# Shaping a minibinder for a MoaD/ThiS family protein

The surface this binder covers is a patch of β-sheet, a neighboring loop and the C-terminal tail of a MoaD/ThiS family protein from Methanotrichaceae. Every structure and binding effect described here is computed, not measured.

Target sequence: MRALKIRIRADGLVTERTVDLDRDLTYDQLFMLLNINPETVVALLEGHPVPADDLVEAKDLEIVRVVSSG

Starting binder, 88 residues: SNFVDVEAVRTPDGTVYIAGIDEDNEILLWKIRDGRVSEAVYDINEDNDIDPDLMEKRILDLKEDSVTVEITDRETGERKELNVPFRR

Folding the sequences together gives this model.
């Protein structure tokens, strides 16, 4: 089990959350664990977007809300 | 690195655009399409007389061809808007 620190940036606000992971998850699986639709967010690792099917190996990350255009 | 502000938008064709303002008040753009990420950096400070130590930026709107940024002078409270077209 390991702790993951998450900053969620949405609607002009940044909130922080810590989750304990007891297995390896992809970013898609992490979003679903957090009850977040994976199509509505993107993860940033050290300021860089990461593919949703990569494994979460970091100790902290940022999740940013994606707005639909048009 | 951490962003002062960041916004992301998905267009109907599935492309994701991400614009951020970093701690040096530079504007970064990422475009994600078909699993490919491209990145560009835009420095608008000198061309617009922006002192990054005295002025704050925030993103007002993000489109596929431009980002709109609000600049606020911390000392006077004056605000202005800049539309920054992307170089493509």
């Amino acid at each position: 089990m390991r702790a993951l620190k998450i900053r969620i940036r949405a609607d002009g606000l940044v909130t922080e959350r810590t989750v304990d992971l007891d297995r390896d998850l992809t970013y898609d699986q992490l979003f679903m664990l957090l009850n977040i639709n994976p199509e509505t967010v993107v993860a940033l690792l050290e300021g860089h977007p990461v593919p949703a099917d990569d494994l979460v190996e970091a100790k902290d990350l940022e999740i940013v809300r994606v707005v639909s255009s048009g | 690195s951490n962003f002062v502000d960041v916004e992301a938008v998905r267009t109907p064709d599935g492309t994701v655009y991400i614009a951020g303002i970093d701690e040096d008040n530079e504007i970064l753009l990422w475009k994600i399409r078909d699993g490919r990420v491209s990145e560009a950096v835009y420095d608008i400070n000198e061309d617009n007389d922006i002192d990054p130590d005295l002025m704050e930026k925030r993103i007002l709107d993000l489109k596929e061809d431009s980002v709109t940024v609000e600049i606020t002078d911390r000392e006077t409270g004056e605000r202005k808007e800049l539309n920054v077209p992307f170089r493509r």

The binder's first strand pairs with the tail through backbone hydrogen bonds to target V67 and S69, while its other strands cover target V42, G47 and P49. Each variant is compared with the baseline, the best design so far, and its changes carry forward only if it becomes the new baseline.

## The first two strands

Binder A19, on the second strand, has no steady contact with the target. Would you class A19R as affinity-enhancing, affinity-reducing or neutral?

Affinity-reducing, by prediction. No reliable bound arrangement emerges, so contacts cannot explain the loss, though a long, charged side chain may disturb the binder's own fold.

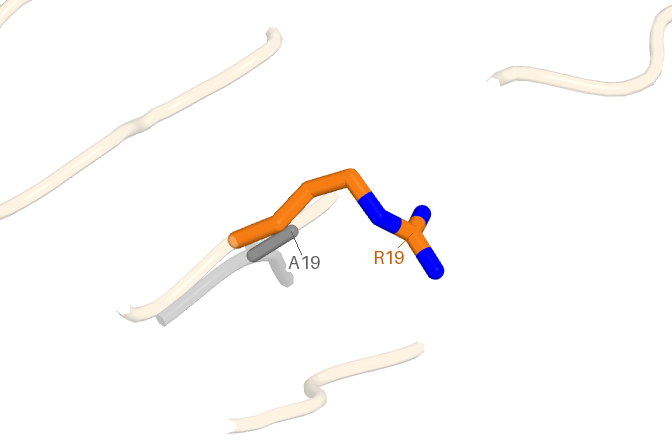
A19R is shown with the old side chain gray and the new one orange; target residues, blue in other close-ups, are too distant to appear. Each close-up shows one of several predicted models, with close polar atoms joined by dashes; the discussion ignores those that don't recur across predictions.

Binder V9, on the first strand, rests against target S69. If we make V9I, do we lose affinity?

No, we are predicted to gain it, and this variant becomes the baseline. I9 still touches S69, and a salt bridge appears between binder D5 and target R9. Isoleucine keeps valine's strand-friendly branching, and its extra carbon may help seat the strand.

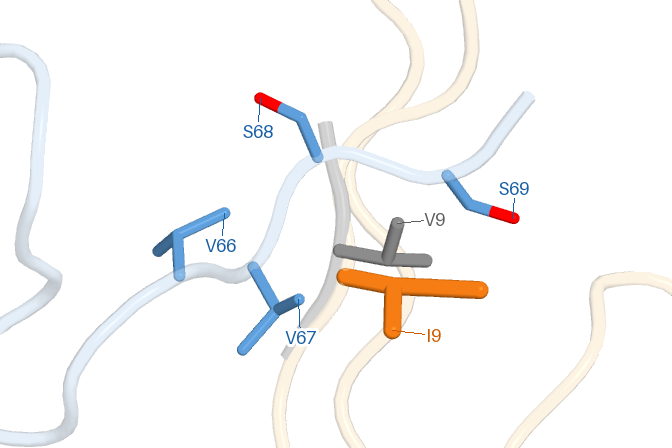
V9I is shown beside target V66, V67, S68 and S69.

Binder R10 hydrogen-bonds through its side chain to the backbone of target E39, and through its backbone to target V67 and S69. Does R10F bind less or more avidly than the baseline?

Far less avidly, the prediction says, and its placement becomes uncertain. Phenylalanine has no side-chain donor to offer E39, a likely part of the cost.

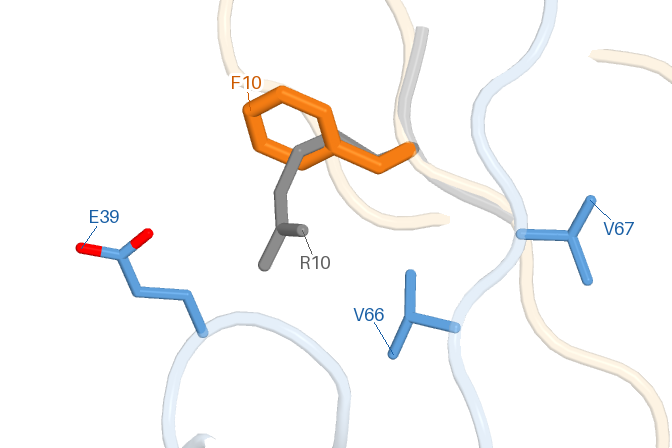
R10F is shown with target E39, V66 and V67.

On the second strand, binder I18 lies against target V42 and P49. Is I18W likely to enhance affinity, reduce it or leave it alone?

It sharply reduces predicted affinity. The binder finds no dependable position, which suggests that tryptophan is too bulky for this hydrophobic contact.

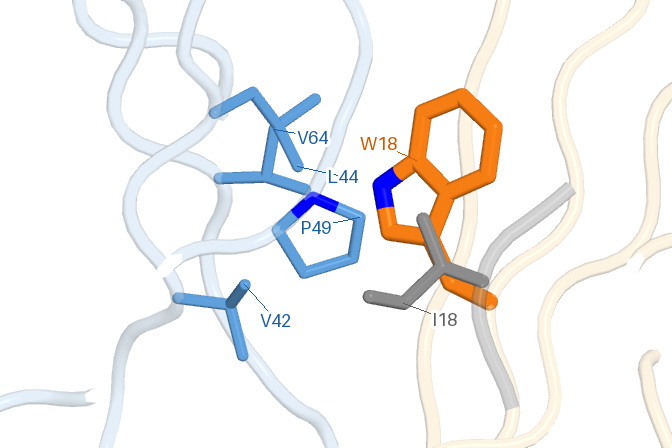
I18W is shown among target V42, L44, P49 and V64.

Binder F3 touches target G47, binder D5 pairs with target R9, and binder I9 meets target S69. If we make F3R, D5L and I9Y together, do we lose affinity?

Yes, computed affinity falls steeply, and the complex cannot be modelled with confidence. Leucine cannot keep the salt bridge, but any of the three changes could be responsible.

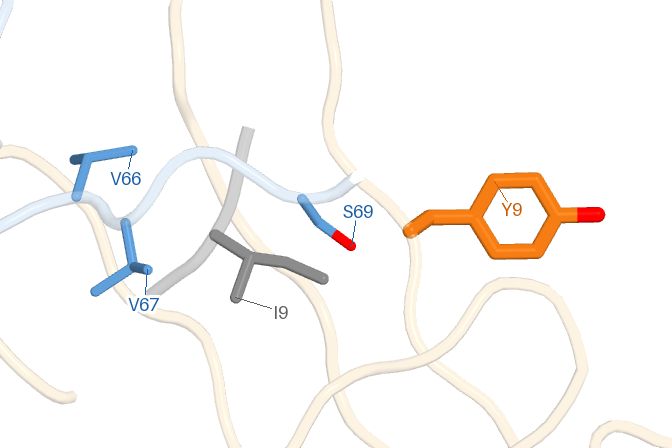
I9Y is shown near target V66, V67 and S69, with the variant laid onto the earlier design's pose.

D5Y alone replaces the first-strand aspartate that pairs with target R9. Would you expect weaker or tighter binding?

Weaker binding is predicted. Y5 makes no lasting target contact, although binder I9, V16 and V37 gain contacts with target V67, V66 and P49, respectively. That extra packing apparently fails to repay the lost charge pair.

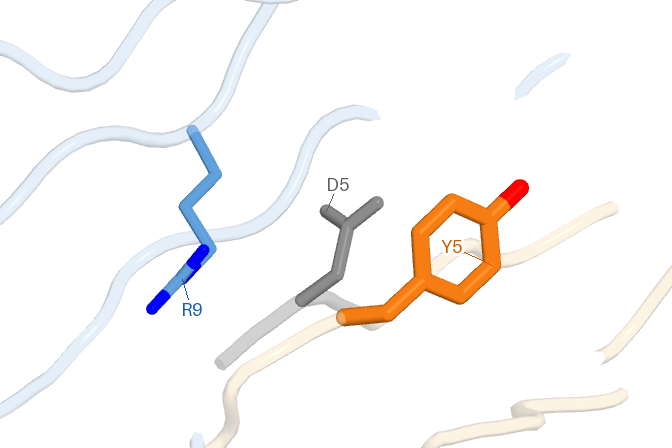
D5Y is shown with target R9.

R10Y puts tyrosine where the binder's arginine bonds to target E39, V67 and S69. How would you classify its effect on affinity?

Strongly affinity-reducing, in the prediction. Y10 keeps the backbone pairing and lies against target V66, V67 and S68, while binder I9 also reaches V67. The bond to E39 is gone, however, suggesting again that an aromatic ring cannot stand in for arginine's long, polar reach.

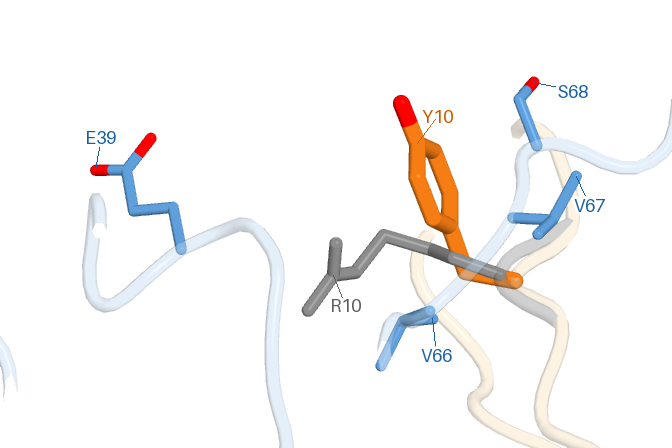
R10Y is shown beside target E39, V66, V67 and S68.

Binder V4 only grazes target R9, while binder A8 touches target V66 and pairs with the backbone of V67. Does combining V4L and A8V with R10E, at the position bonded to target E39, cost affinity?

Yes, predicted affinity drops a long way, and no convincing complex forms. Valine may crowd the paired strands and glutamate may repel E39, but their effects cannot be separated.

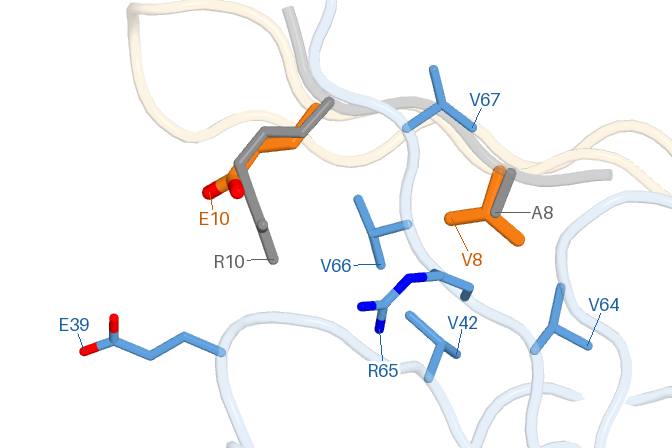
A8V and R10E are shown with target E39, V42 and V64 through V67.

V4W and A8D alter those same binder positions by target R9 and V66, and P12H replaces a loop proline resting on target G70. Does this triple variant bind less or more avidly?

Much less avidly, as computed, with no trustworthy placement. A charge beside hydrophobic V66 could be costly, though the other two changes may matter as much.

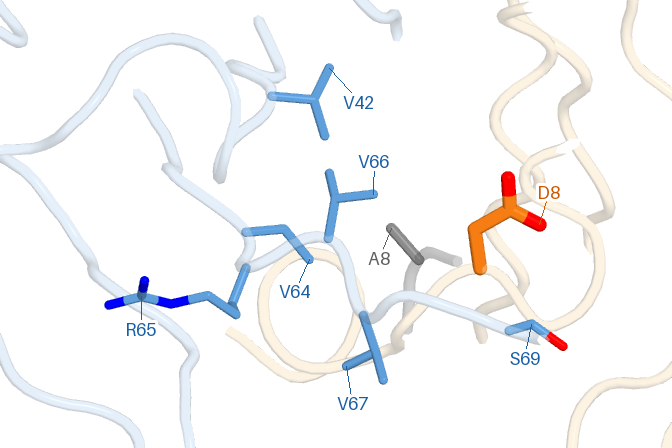
A8D is shown near target V42, V66 and V67, with the variant laid onto the earlier design's pose.

Binder V6, on the first strand, sits against target R9 and V64. Is V6F enhancing, reducing or neutral for affinity?

Reducing, according to the prediction. F6 touches target L44 and V64, and binder R10 and V37 gain packing. However, the D5 salt bridge disappears, as do the contacts of binder W30 with target H48 and binder I32 with target P49. The larger ring seems to shift the sheet.

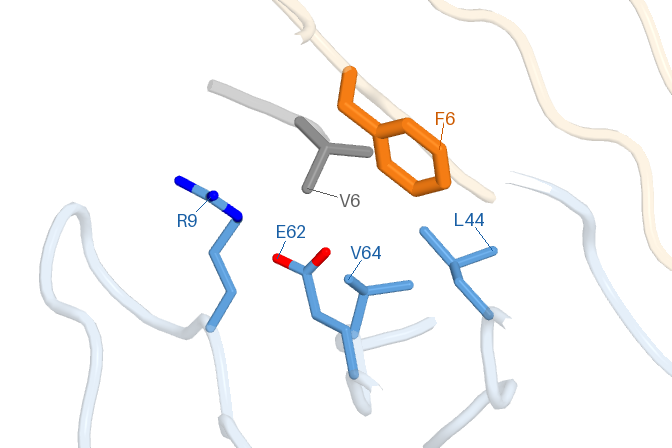
V6F is shown among target R9, L44, E62 and V64.

## An outlying loop and the paired strand

Binder E75 lies in a loop with no steady target contact. If we reverse its charge with E75R, do we lose affinity?

Yes, modelled affinity falls. R75 also stays off the target, yet binder D5 loses its salt bridge to target R9. No direct contact explains this distant effect.

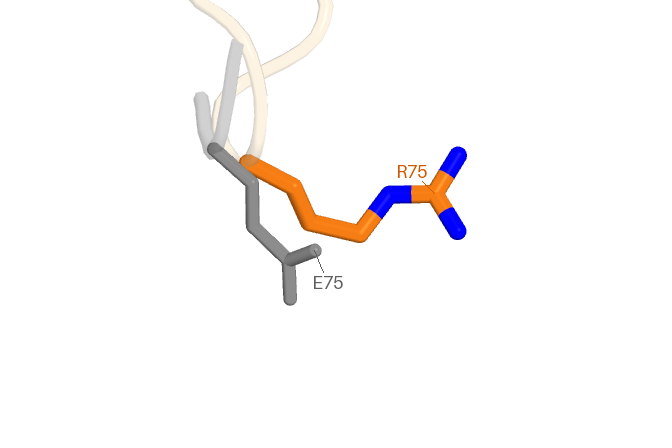
E75R is shown with the old binder laid onto the new pose and no target residue nearby.

Back on the first strand, binder V4 brushes target R9, A8 meets target V66, and R10 bonds to target E39. Do V4E, A8G and R10E together loosen or tighten binding?

They are predicted to loosen it. E4 still only brushes the target and the backbone pairing survives, but the E39 bond and position 8's packing on V66 are lost. Binder V16 now reaches V66, while binder I18 leaves target P49. Strand pairing seems to need side-chain support, though no single change can be blamed.

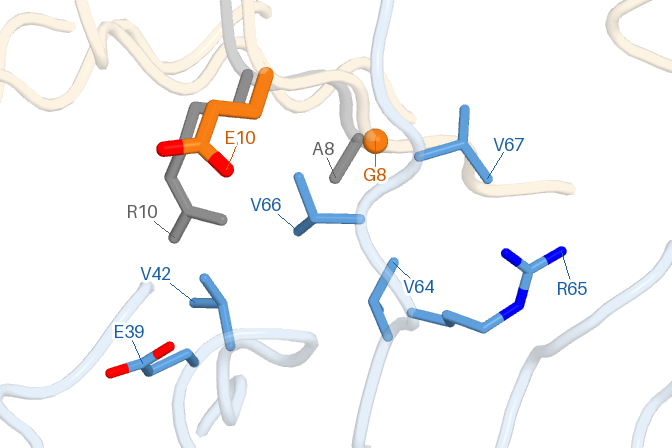
R10E and A8G are shown with target E39, V42 and V64 through V67.

## The target's central loop and the binder's rim

Binder W30, on the third strand, covers target G47, H48 and P49 and hydrogen-bonds to the G47 backbone. Would you call W30F affinity-enhancing, affinity-reducing or neutral?

Affinity-enhancing, by prediction, and it becomes the baseline. F30 covers the same residues without the hydrogen bond. The smaller ring may fit the loop more comfortably, and a hydrogen bond can be worth little when water competes for it.

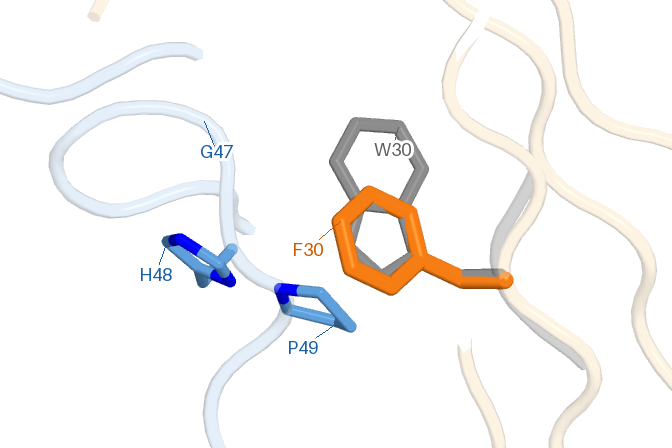
W30F is shown against target G47, H48 and P49.

Binder A40, on the fourth strand, makes no consistent target contact. Does A40I cost us affinity?

Yes, computed affinity falls. I40 remains out of contact, and binder R10 and V37 gain some packing. But the D5 salt bridge goes, binder R10 leaves target V66, and binder P12 leaves target G70. Added bulk may reshape the sheet indirectly.

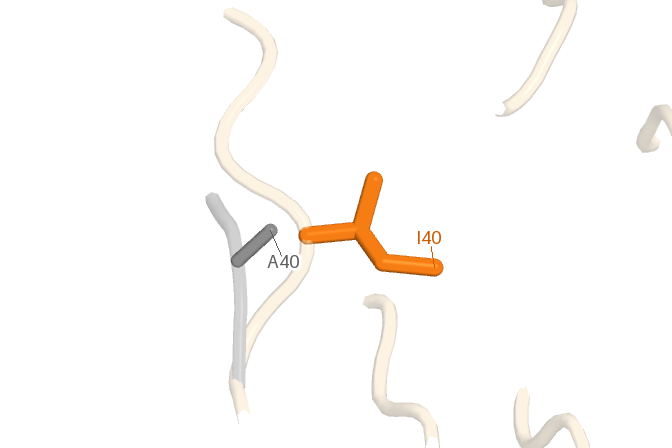
A40I is shown with the old binder laid onto the new pose and no target residue in range.

In this baseline, the binder's loop residue F3 touches target L44 and G47, and its backbone hydrogen-bonds to target R9. Will F3Y bind less or more avidly?

Less avidly, in the prediction. Y3 keeps those contacts and adds a hydrogen bond to the G47 backbone, while binder V37 reaches target P49. Yet the D5 salt bridge and binder R10's contact with target V66 vanish, so accommodating the hydroxyl may displace the first strand.

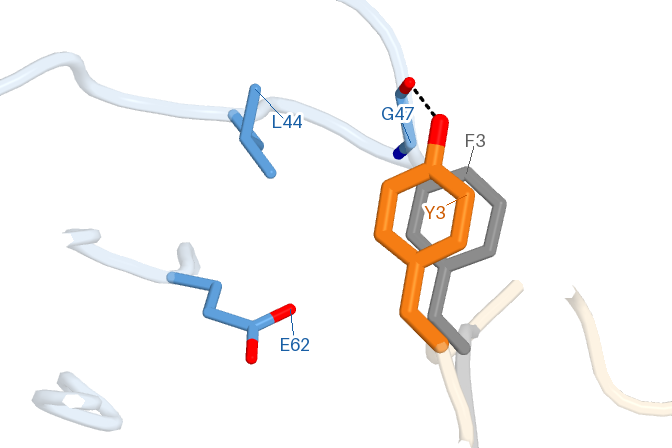
F3Y is shown with target L44, G47 and E62.

Binder N25 and E26, on the third strand, and N48, in a loop, all lack steady target contacts. If we make N25L, E26R and N48L, do we lose affinity?

No, predicted affinity rises, and all three join the baseline. None of the new side chains engages the target. Binder S1 gains a backbone hydrogen bond with target E46, while binder F3 leaves target L44. These shifts do not clearly explain the gain, and no one change can take the credit.

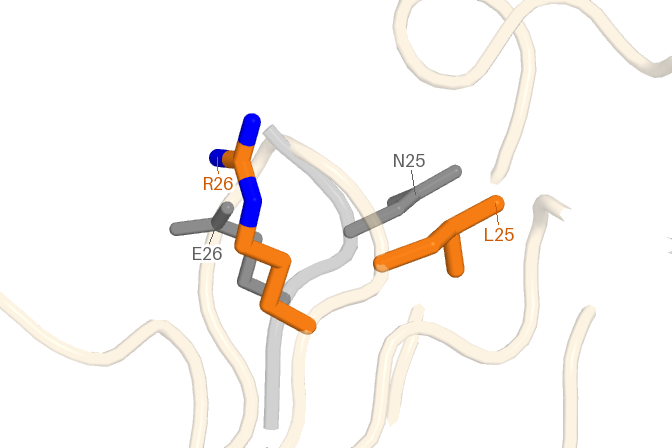
N25L and E26R are shown with no target residue close enough to draw.

Binder P12 rests on G70 at the tip of the target's tail. Does P12Q bind less or more avidly than the baseline?

About equally avidly, as modelled, so the baseline keeps proline. Q12 retains the contact and adds a hydrogen bond to the G70 backbone, and binder F3 regains target L44. A bond to a probably mobile chain end may bring little net benefit.

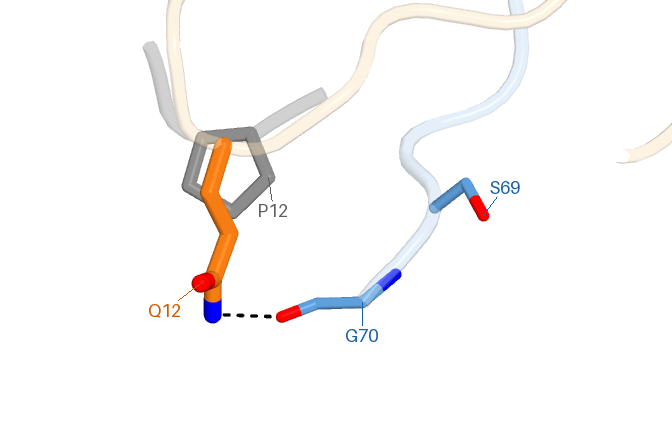
P12Q is shown beside target S69 and G70.

## The whole interface

The best design carries V9I, N25L, E26R, W30F and N48L, and is predicted to bind far better than the starting one, with a confidently modelled interface.

Final sequence: SNFVDVEAIRTPDGTVYIAGIDEDLRILLFKIRDGRVSEAVYDINEDLDIDPDLMEKRILDLKEDSVTVEITDRETGERKELNVPFRR

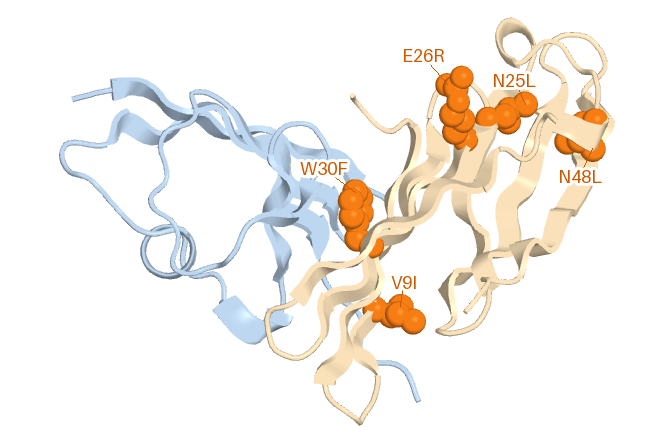
The final complex is shown with the target pale blue, the binder pale orange and side chains that differ from the start as orange spheres.

The predictions favor a binder strand paired with the backbone of target V67 and S69, with a polar anchor near each end: aspartate at binder position 5 for target R9, and arginine at 10 for the backbone of target E39. Between them, they favor valine at 6 against target V64 and isoleucine at 9 along the tail. Alanine at 8 fits against target V66, although its replacements appear only in combinations.

Around target P49, they favor moderately sized hydrophobic side chains: binder I18 and F30, alongside the unvaried I32. Binder position 3, by target G47, does better with phenylalanine than tyrosine, while 12 accepts proline or glutamine.

They disfavor aromatic replacements at binder positions 5, 6, 10 and 18, and extra contacts that come at the expense of either anchor. Positions away from the interface also need care, since changes there can move predicted affinity either way.